The target, a zinc ribbon domain-containing protein from Gammaproteobacteria (possibly one domain of it): MERCPCCNARLRERIVCARCQADLSVLIHSAQAAEAWLSIAMDYLATGELEQSITALEFSLALNKTQLAFVFRDFMIEQQTQKILNLLAEKQVLAAKQILYAMRGLFAYSAGLQKLNTFNDYLLLNPQP

The starting design, a 91-residue minibinder: MKLTKEQRQAVKDNAKNFVRDVLEGDDKKIIKAFDKVLNGFSDKQLAPILFLTNSPHSKDGKEFKKELAKVKTPEELEALVLKAVAKLEKQ

The site was helical. One stretch of the target presented Ser39, Met42, Asp43, Ala46 and Thr47. Another offered hydrophobic Leu68, Val71, Phe72 and Phe75, bordered by Gln67, Asp74 and Glu78. The binder met them with its N-terminus, helices 1 and 3, and the loop after helix 3. All structures and binding outcomes here were computed, not measured.

## Position 56

With arginine in place of the binder's Pro56, predicted binding was far weaker. This loop proline had only grazed the target's Ser39 and Asp43, and the mutant had no reliable placement. Proline's rigidity may have shaped the loop.

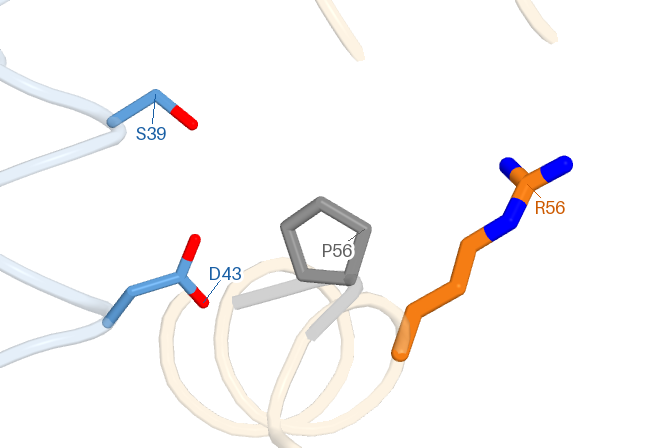
Arginine (orange) in place of Pro56 (gray), overlaid on the earlier pose, with the target's Ser39 and Asp43 in blue. In every panel, a dashed line is a polar contact in that particular model; only those that persist from model to model count as bonds in the text.

## Position 11

Glycine in place of Val11 ranked far lower. The valine, in helix 1, had rested against the target's Val71, and without it no convincing complex emerged. Glycine probably both removed that hydrophobic contact and loosened the helix.

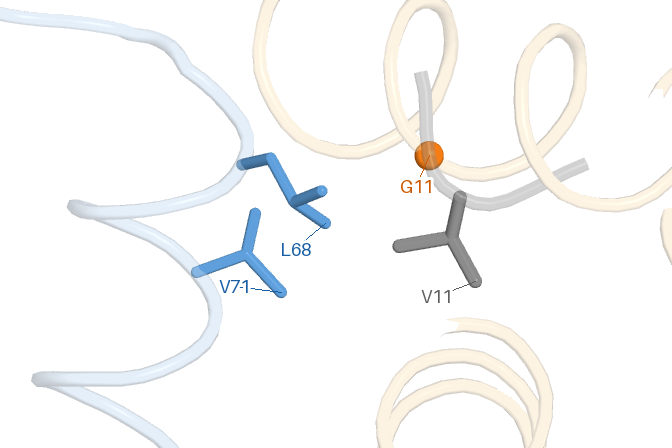
Glycine in place of Val11, near target Leu68 and Val71.

## Position 51

Lysine in place of Phe51 was computed to be highly unfavorable. The helix 3 phenylalanine had only brushed the target's Met42, yet the mutant could not be placed with confidence. A charge was probably costly in these hydrophobic surroundings.

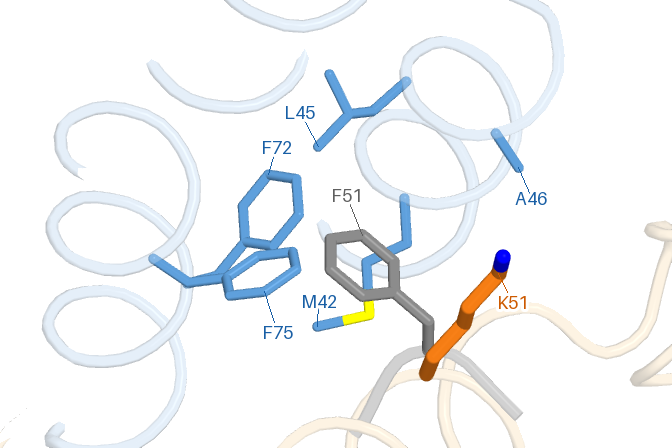
Lysine in place of Phe51, with target Met42, Phe72 and Phe75.

## Positions 6, 50 and 51

A mutant with aspartate in place of Glu6, alanine in place of Leu50 and proline in place of Phe51 ranked far worse, with no dependable pose. Glu6 had touched the target's Gln67, while Leu50 had reached Met42, Leu68, Val71 and Phe72. Shrinking that central leucine or putting proline in helix 3 could each have hurt, but the effects were inseparable.

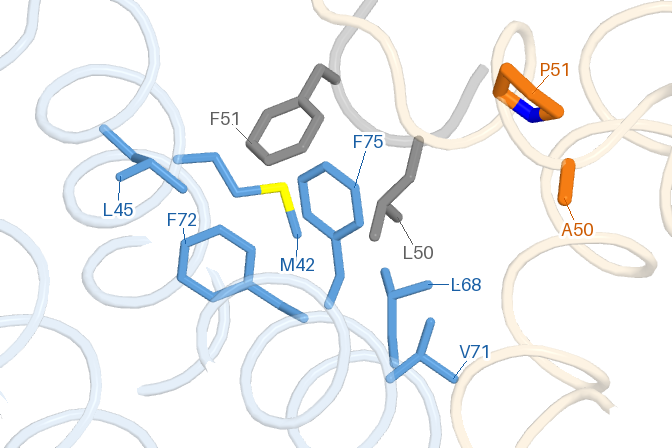
Alanine and proline in place of Leu50 and Phe51, overlaid on the earlier pose near target Met42, Leu68 and Phe72.

## Positions 3, 14 and 51

Tyrosine in place of Leu3, isoleucine in place of Asn14 and glutamine in place of Phe51 made predicted binding much weaker. Leu3 had contacted the target's Val71, and Asn14 its Leu68. The mutant's position was uncertain, and no single change could be blamed.

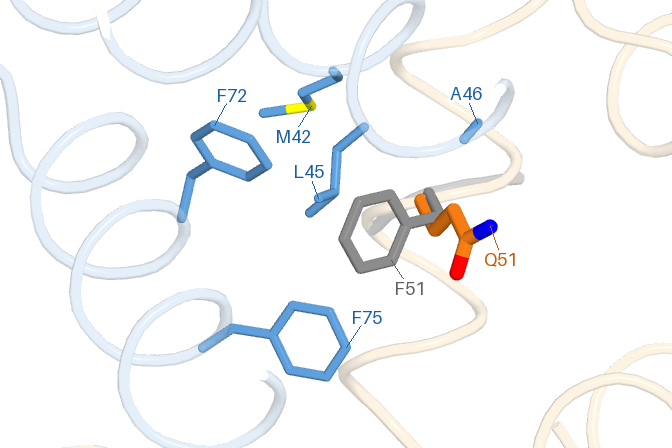
Glutamine in place of Phe51, overlaid on the earlier pose near target Met42, Phe72 and Phe75.

## Positions 32, 48 and 57

Glutamate in place of Lys32, lysine in place of Pro48 and serine in place of His57 ranked better, making this the best design so far. Positions 32 and 48, in helices 2 and 3, had no consistent target contact before or after. Ser57 kept the loop's backbone hydrogen bond to the target's Asp43 and traded histidine's packing for a side-chain hydrogen bond. The binder's Leu50 lost touch with Phe72. The new bond may have helped, as may removing a helical proline, but neither was tested alone.

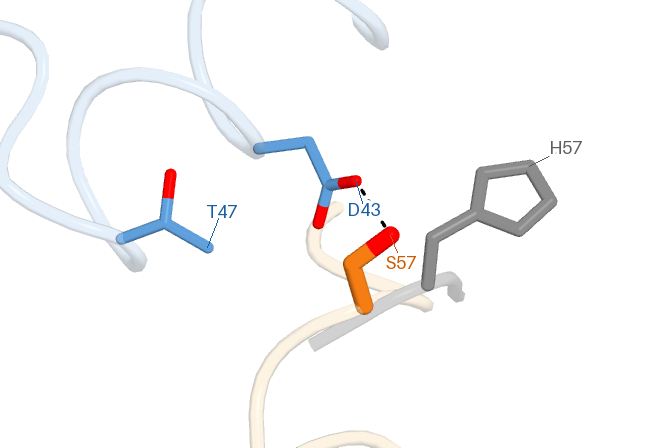
Serine in place of His57, with target Asp43 and Thr47.

## Position 14

Predicted binding was stronger with aspartate in place of Asn14, and the change was carried forward. Both residues lay against the target's Leu68, so the local contact did not explain the gain. Elsewhere, the binder's Phe51 now reached Phe72, suggesting a subtle reseating.

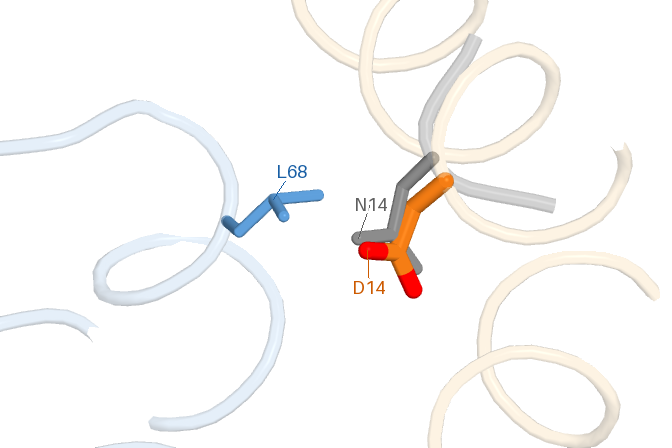
Aspartate in place of Asn14, beside target Leu68.

## Position 47

Methionine in place of Ala47 ranked about level with the best design so far and was not kept. The longer helix 3 side chain retained the target's Phe75 and added Val71, while the binder's Asn54 gained hydrogen bonds to Ser39 and Asp43. However, helix 1 lost contacts at Ala10 and Val11, and Lys44 lost its salt bridge to the target's Glu78. Gains and losses apparently canceled.

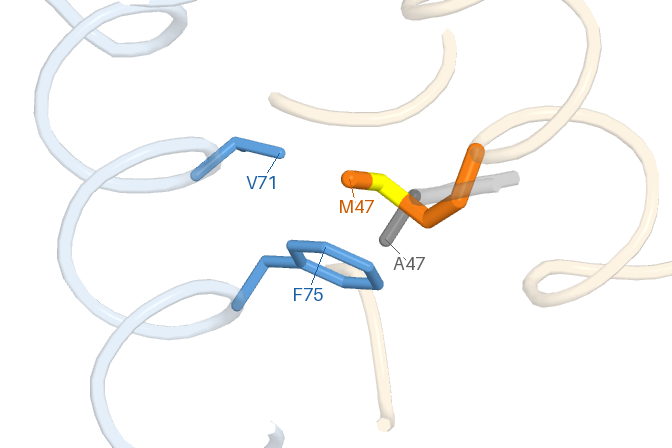
Methionine in place of Ala47, with target Val71 and Phe75.

## Position 10

Tyrosine in place of Ala10 ranked much lower. The alanine had sat against the target's Leu68, probably leaving too little room beside helix 1 for a ring. No trustworthy binding arrangement was found.

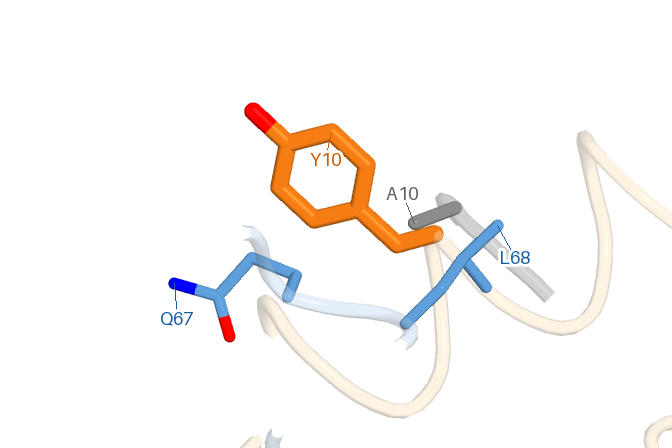
Tyrosine in place of Ala10, near target Gln67 and Leu68.

## Positions 11, 51 and 54

Together, alanine in place of Val11, arginine in place of Phe51 and serine in place of Asn54 were computed to be very unfavorable. Val11 had touched the target's Val71 and Asn54 its Met42, while Phe51 by now nestled among Leu45, Ala46, Phe72 and Phe75. The mutant lacked a credible pose. Arginine in that hydrophobic patch was a plausible cause, though the two shortened side chains may have contributed.

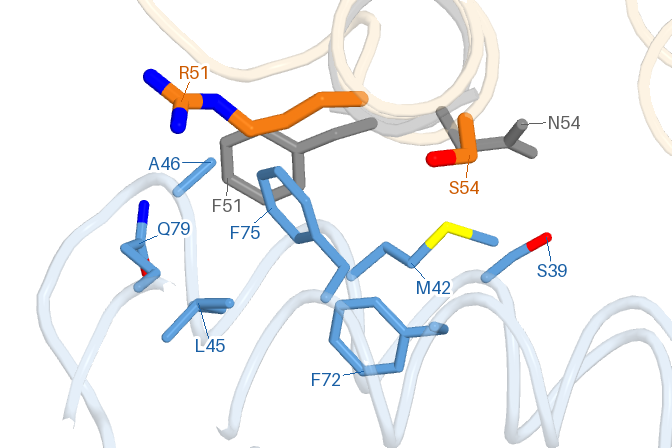
Arginine and serine in place of Phe51 and Asn54, overlaid on the earlier pose near target Met42, Phe72 and Phe75.

## Position 1

Arginine in place of Met1 left predicted binding far weaker. The terminal methionine had lain across the target's Asp74 and Phe75. Arginine formed a salt bridge with Asp74, but gave up Phe75 and approached the like-charged Arg73. The binder's Leu50 also lost Leu68, and Phe51 lost Phe72. The ion pair apparently could not offset repulsion and lost packing.

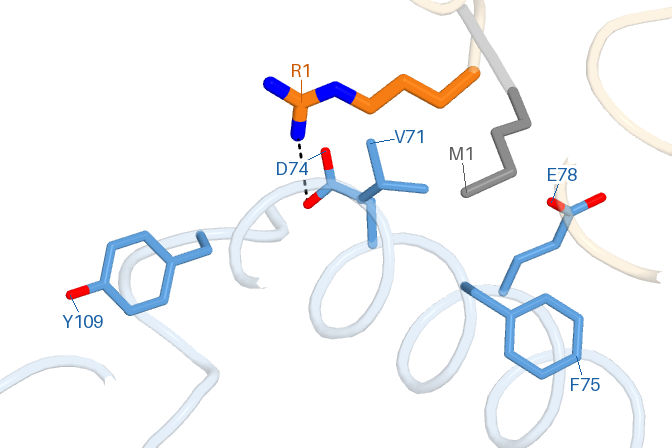
Arginine in place of Met1, with target Asp74, Phe75 and Glu78.

## Position 57

Threonine in place of Ser57 ranked worse. It preserved the backbone and side-chain hydrogen bonds to the target's Asp43 and added packing there, so the contacts did not explain the decline. Its extra methyl group may have crowded the loop.

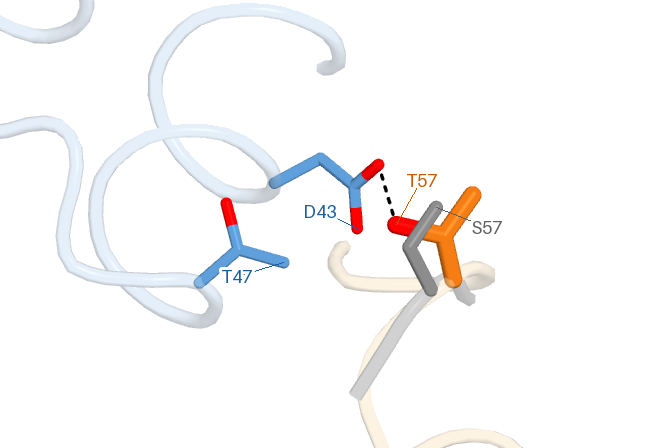
Threonine in place of Ser57, with target Asp43 and Thr47.

## Position 10

Valine in place of Ala10 was computed to be unfavorable. It still met the target's Leu68, but the binder's Phe51 parted from Phe72. As with tyrosine, added bulk seemed to disturb the fit.

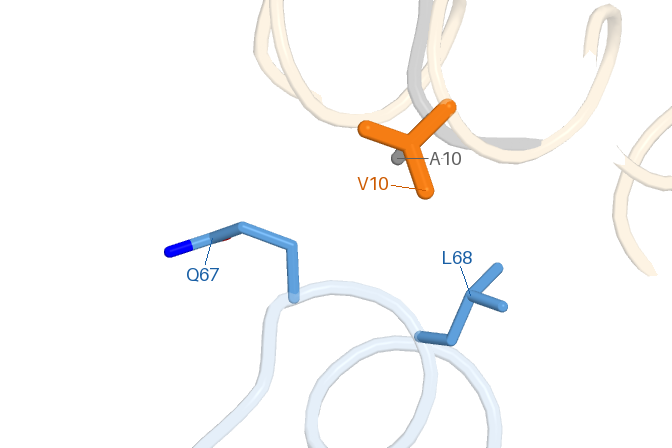
Valine in place of Ala10, near target Gln67 and Leu68.

## Positions 1, 54 and 55

The mutant with arginine in place of Met1, leucine in place of Asn54 and methionine in place of Ser55 ranked far lower and had no well-defined pose. Asn54 had contacted the target's Met42, and Ser55 had skimmed Met42, Asp43 and Ala46. Arg1 had already been very costly alone, so little could be inferred about the other changes.

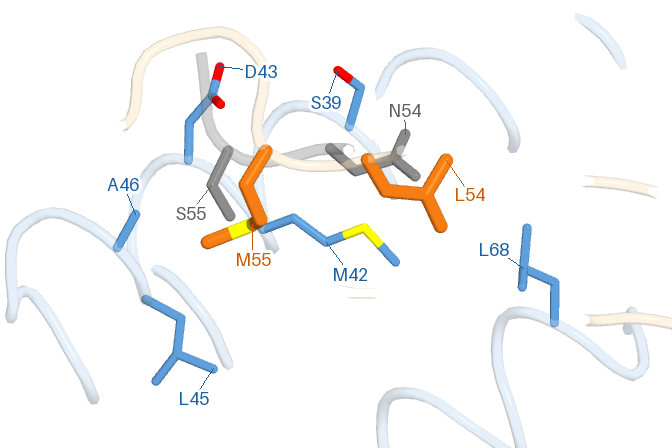
Leucine and methionine in place of Asn54 and Ser55, near target Met42, Asp43 and Ala46.

## Position 3

Predicted binding was weaker with phenylalanine in place of Leu3. The ring kept this N-terminal loop's contact with the target's Val71. The binder's Met1 gained packing on Glu78 and Val11 on Leu68, but Phe51 lost Phe72, suggesting that the larger residue shifted the binder.

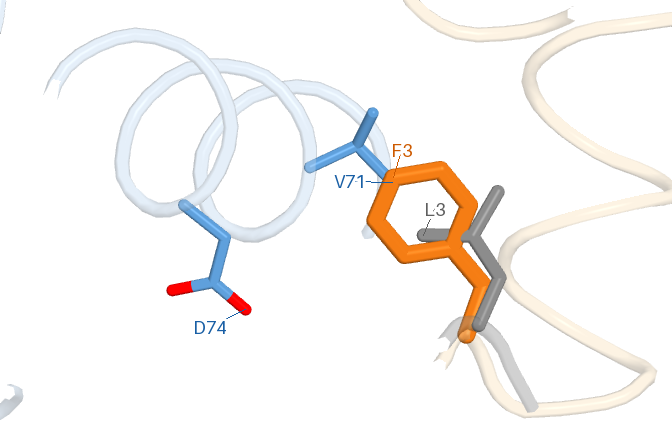
Phenylalanine in place of Leu3, with target Val71 and Asp74.

## Position 14

Glycine in place of Asp14 ranked far worse. Aspartate had leaned on the target's Leu68, and the mutant could not be reliably positioned. Losing the side chain and making helix 1 more flexible may both have mattered.

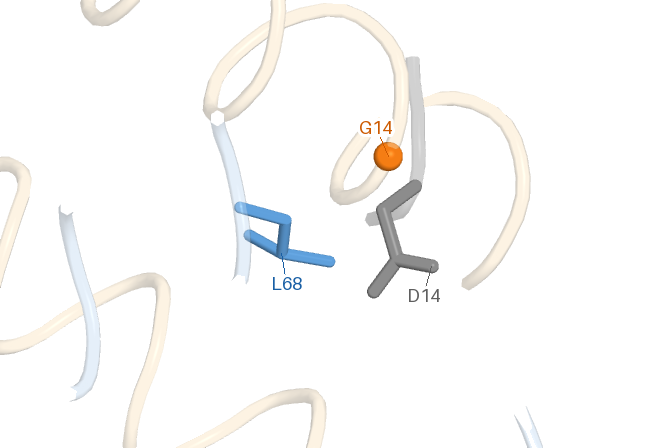
Glycine in place of Asp14, beside target Leu68.

## Position 57

With aspartate in place of Ser57, the design ranked lower. The backbone hydrogen bond to the target's Asp43 survived, but the side-chain bond gave way to close contact between two negative charges, which probably repelled. The binder's Phe51 again lost Phe72.

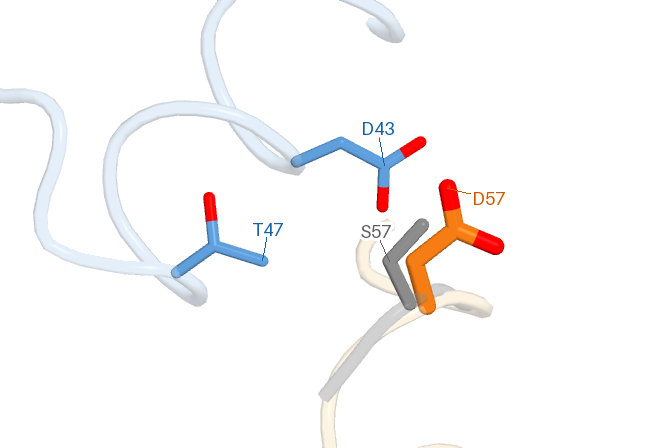
Aspartate in place of Ser57, with target Asp43 and Thr47.

## Position 51

Valine in place of Phe51 ranked higher and became the best design so far. It let go of the target's Leu45 and Ala46 but held Phe72 and Phe75. The binder's Met1 gained Val71 and Lys48 gained Phe75, although Lys44 lost its salt bridge to Glu78. Valine stayed hydrophobic, unlike lysine, and its smaller size may have let the surfaces settle together.

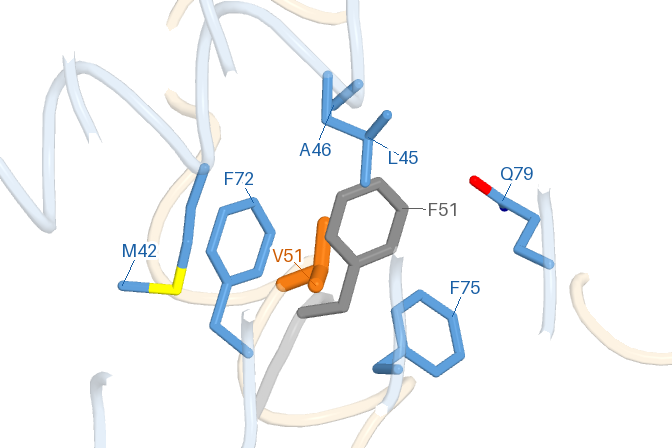
Valine in place of Phe51, with target Leu45, Ala46, Phe72 and Phe75.

## The resulting design

The best design overall: MKLTKEQRQAVKDDAKNFVRDVLEGDDKKIIEAFDKVLNGFSDKQLAKILVLTNSPSSKDGKEFKKELAKVKTPEELEALVLKAVAKLEKQ

It carried Asp14, Glu32, Lys48, Val51 and Ser57, ranked far better than the start, and had a confidently predicted interface.

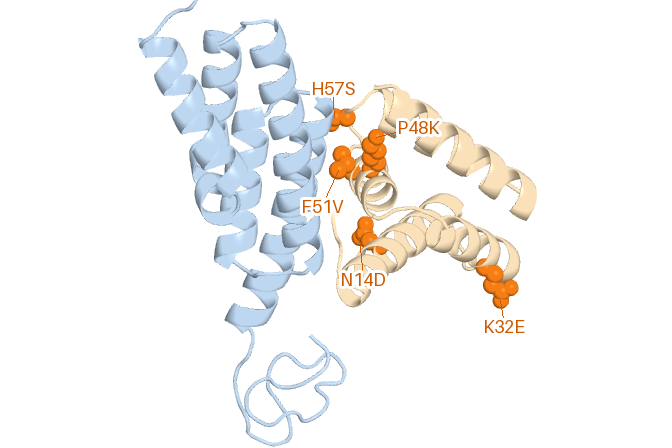
The final complex, with the target pale blue, the binder pale orange and the side chains that differ from the start as orange spheres.

The predictions favored hydrophobic cover for the target's Met42, Leu68, Val71, Phe72 and Phe75, supplied mainly by the binder's Met1, Leu3, Val11, Leu50 and Val51. Fit appeared to matter more than size: alanine was preferred at position 10, leucine over phenylalanine at 3 and valine over phenylalanine at 51, while methionine at 47 brought no net gain. Aspartate was favored at 14. Beside the target's Asp43, the preferred loop kept Pro56 and used Ser57 as a small hydrogen-bond donor.

The computed outcomes argued against glycine at 11 or 14, extra bulk at 10, positive charge at 1 or 51, arginine at 56, and threonine or aspartate at 57.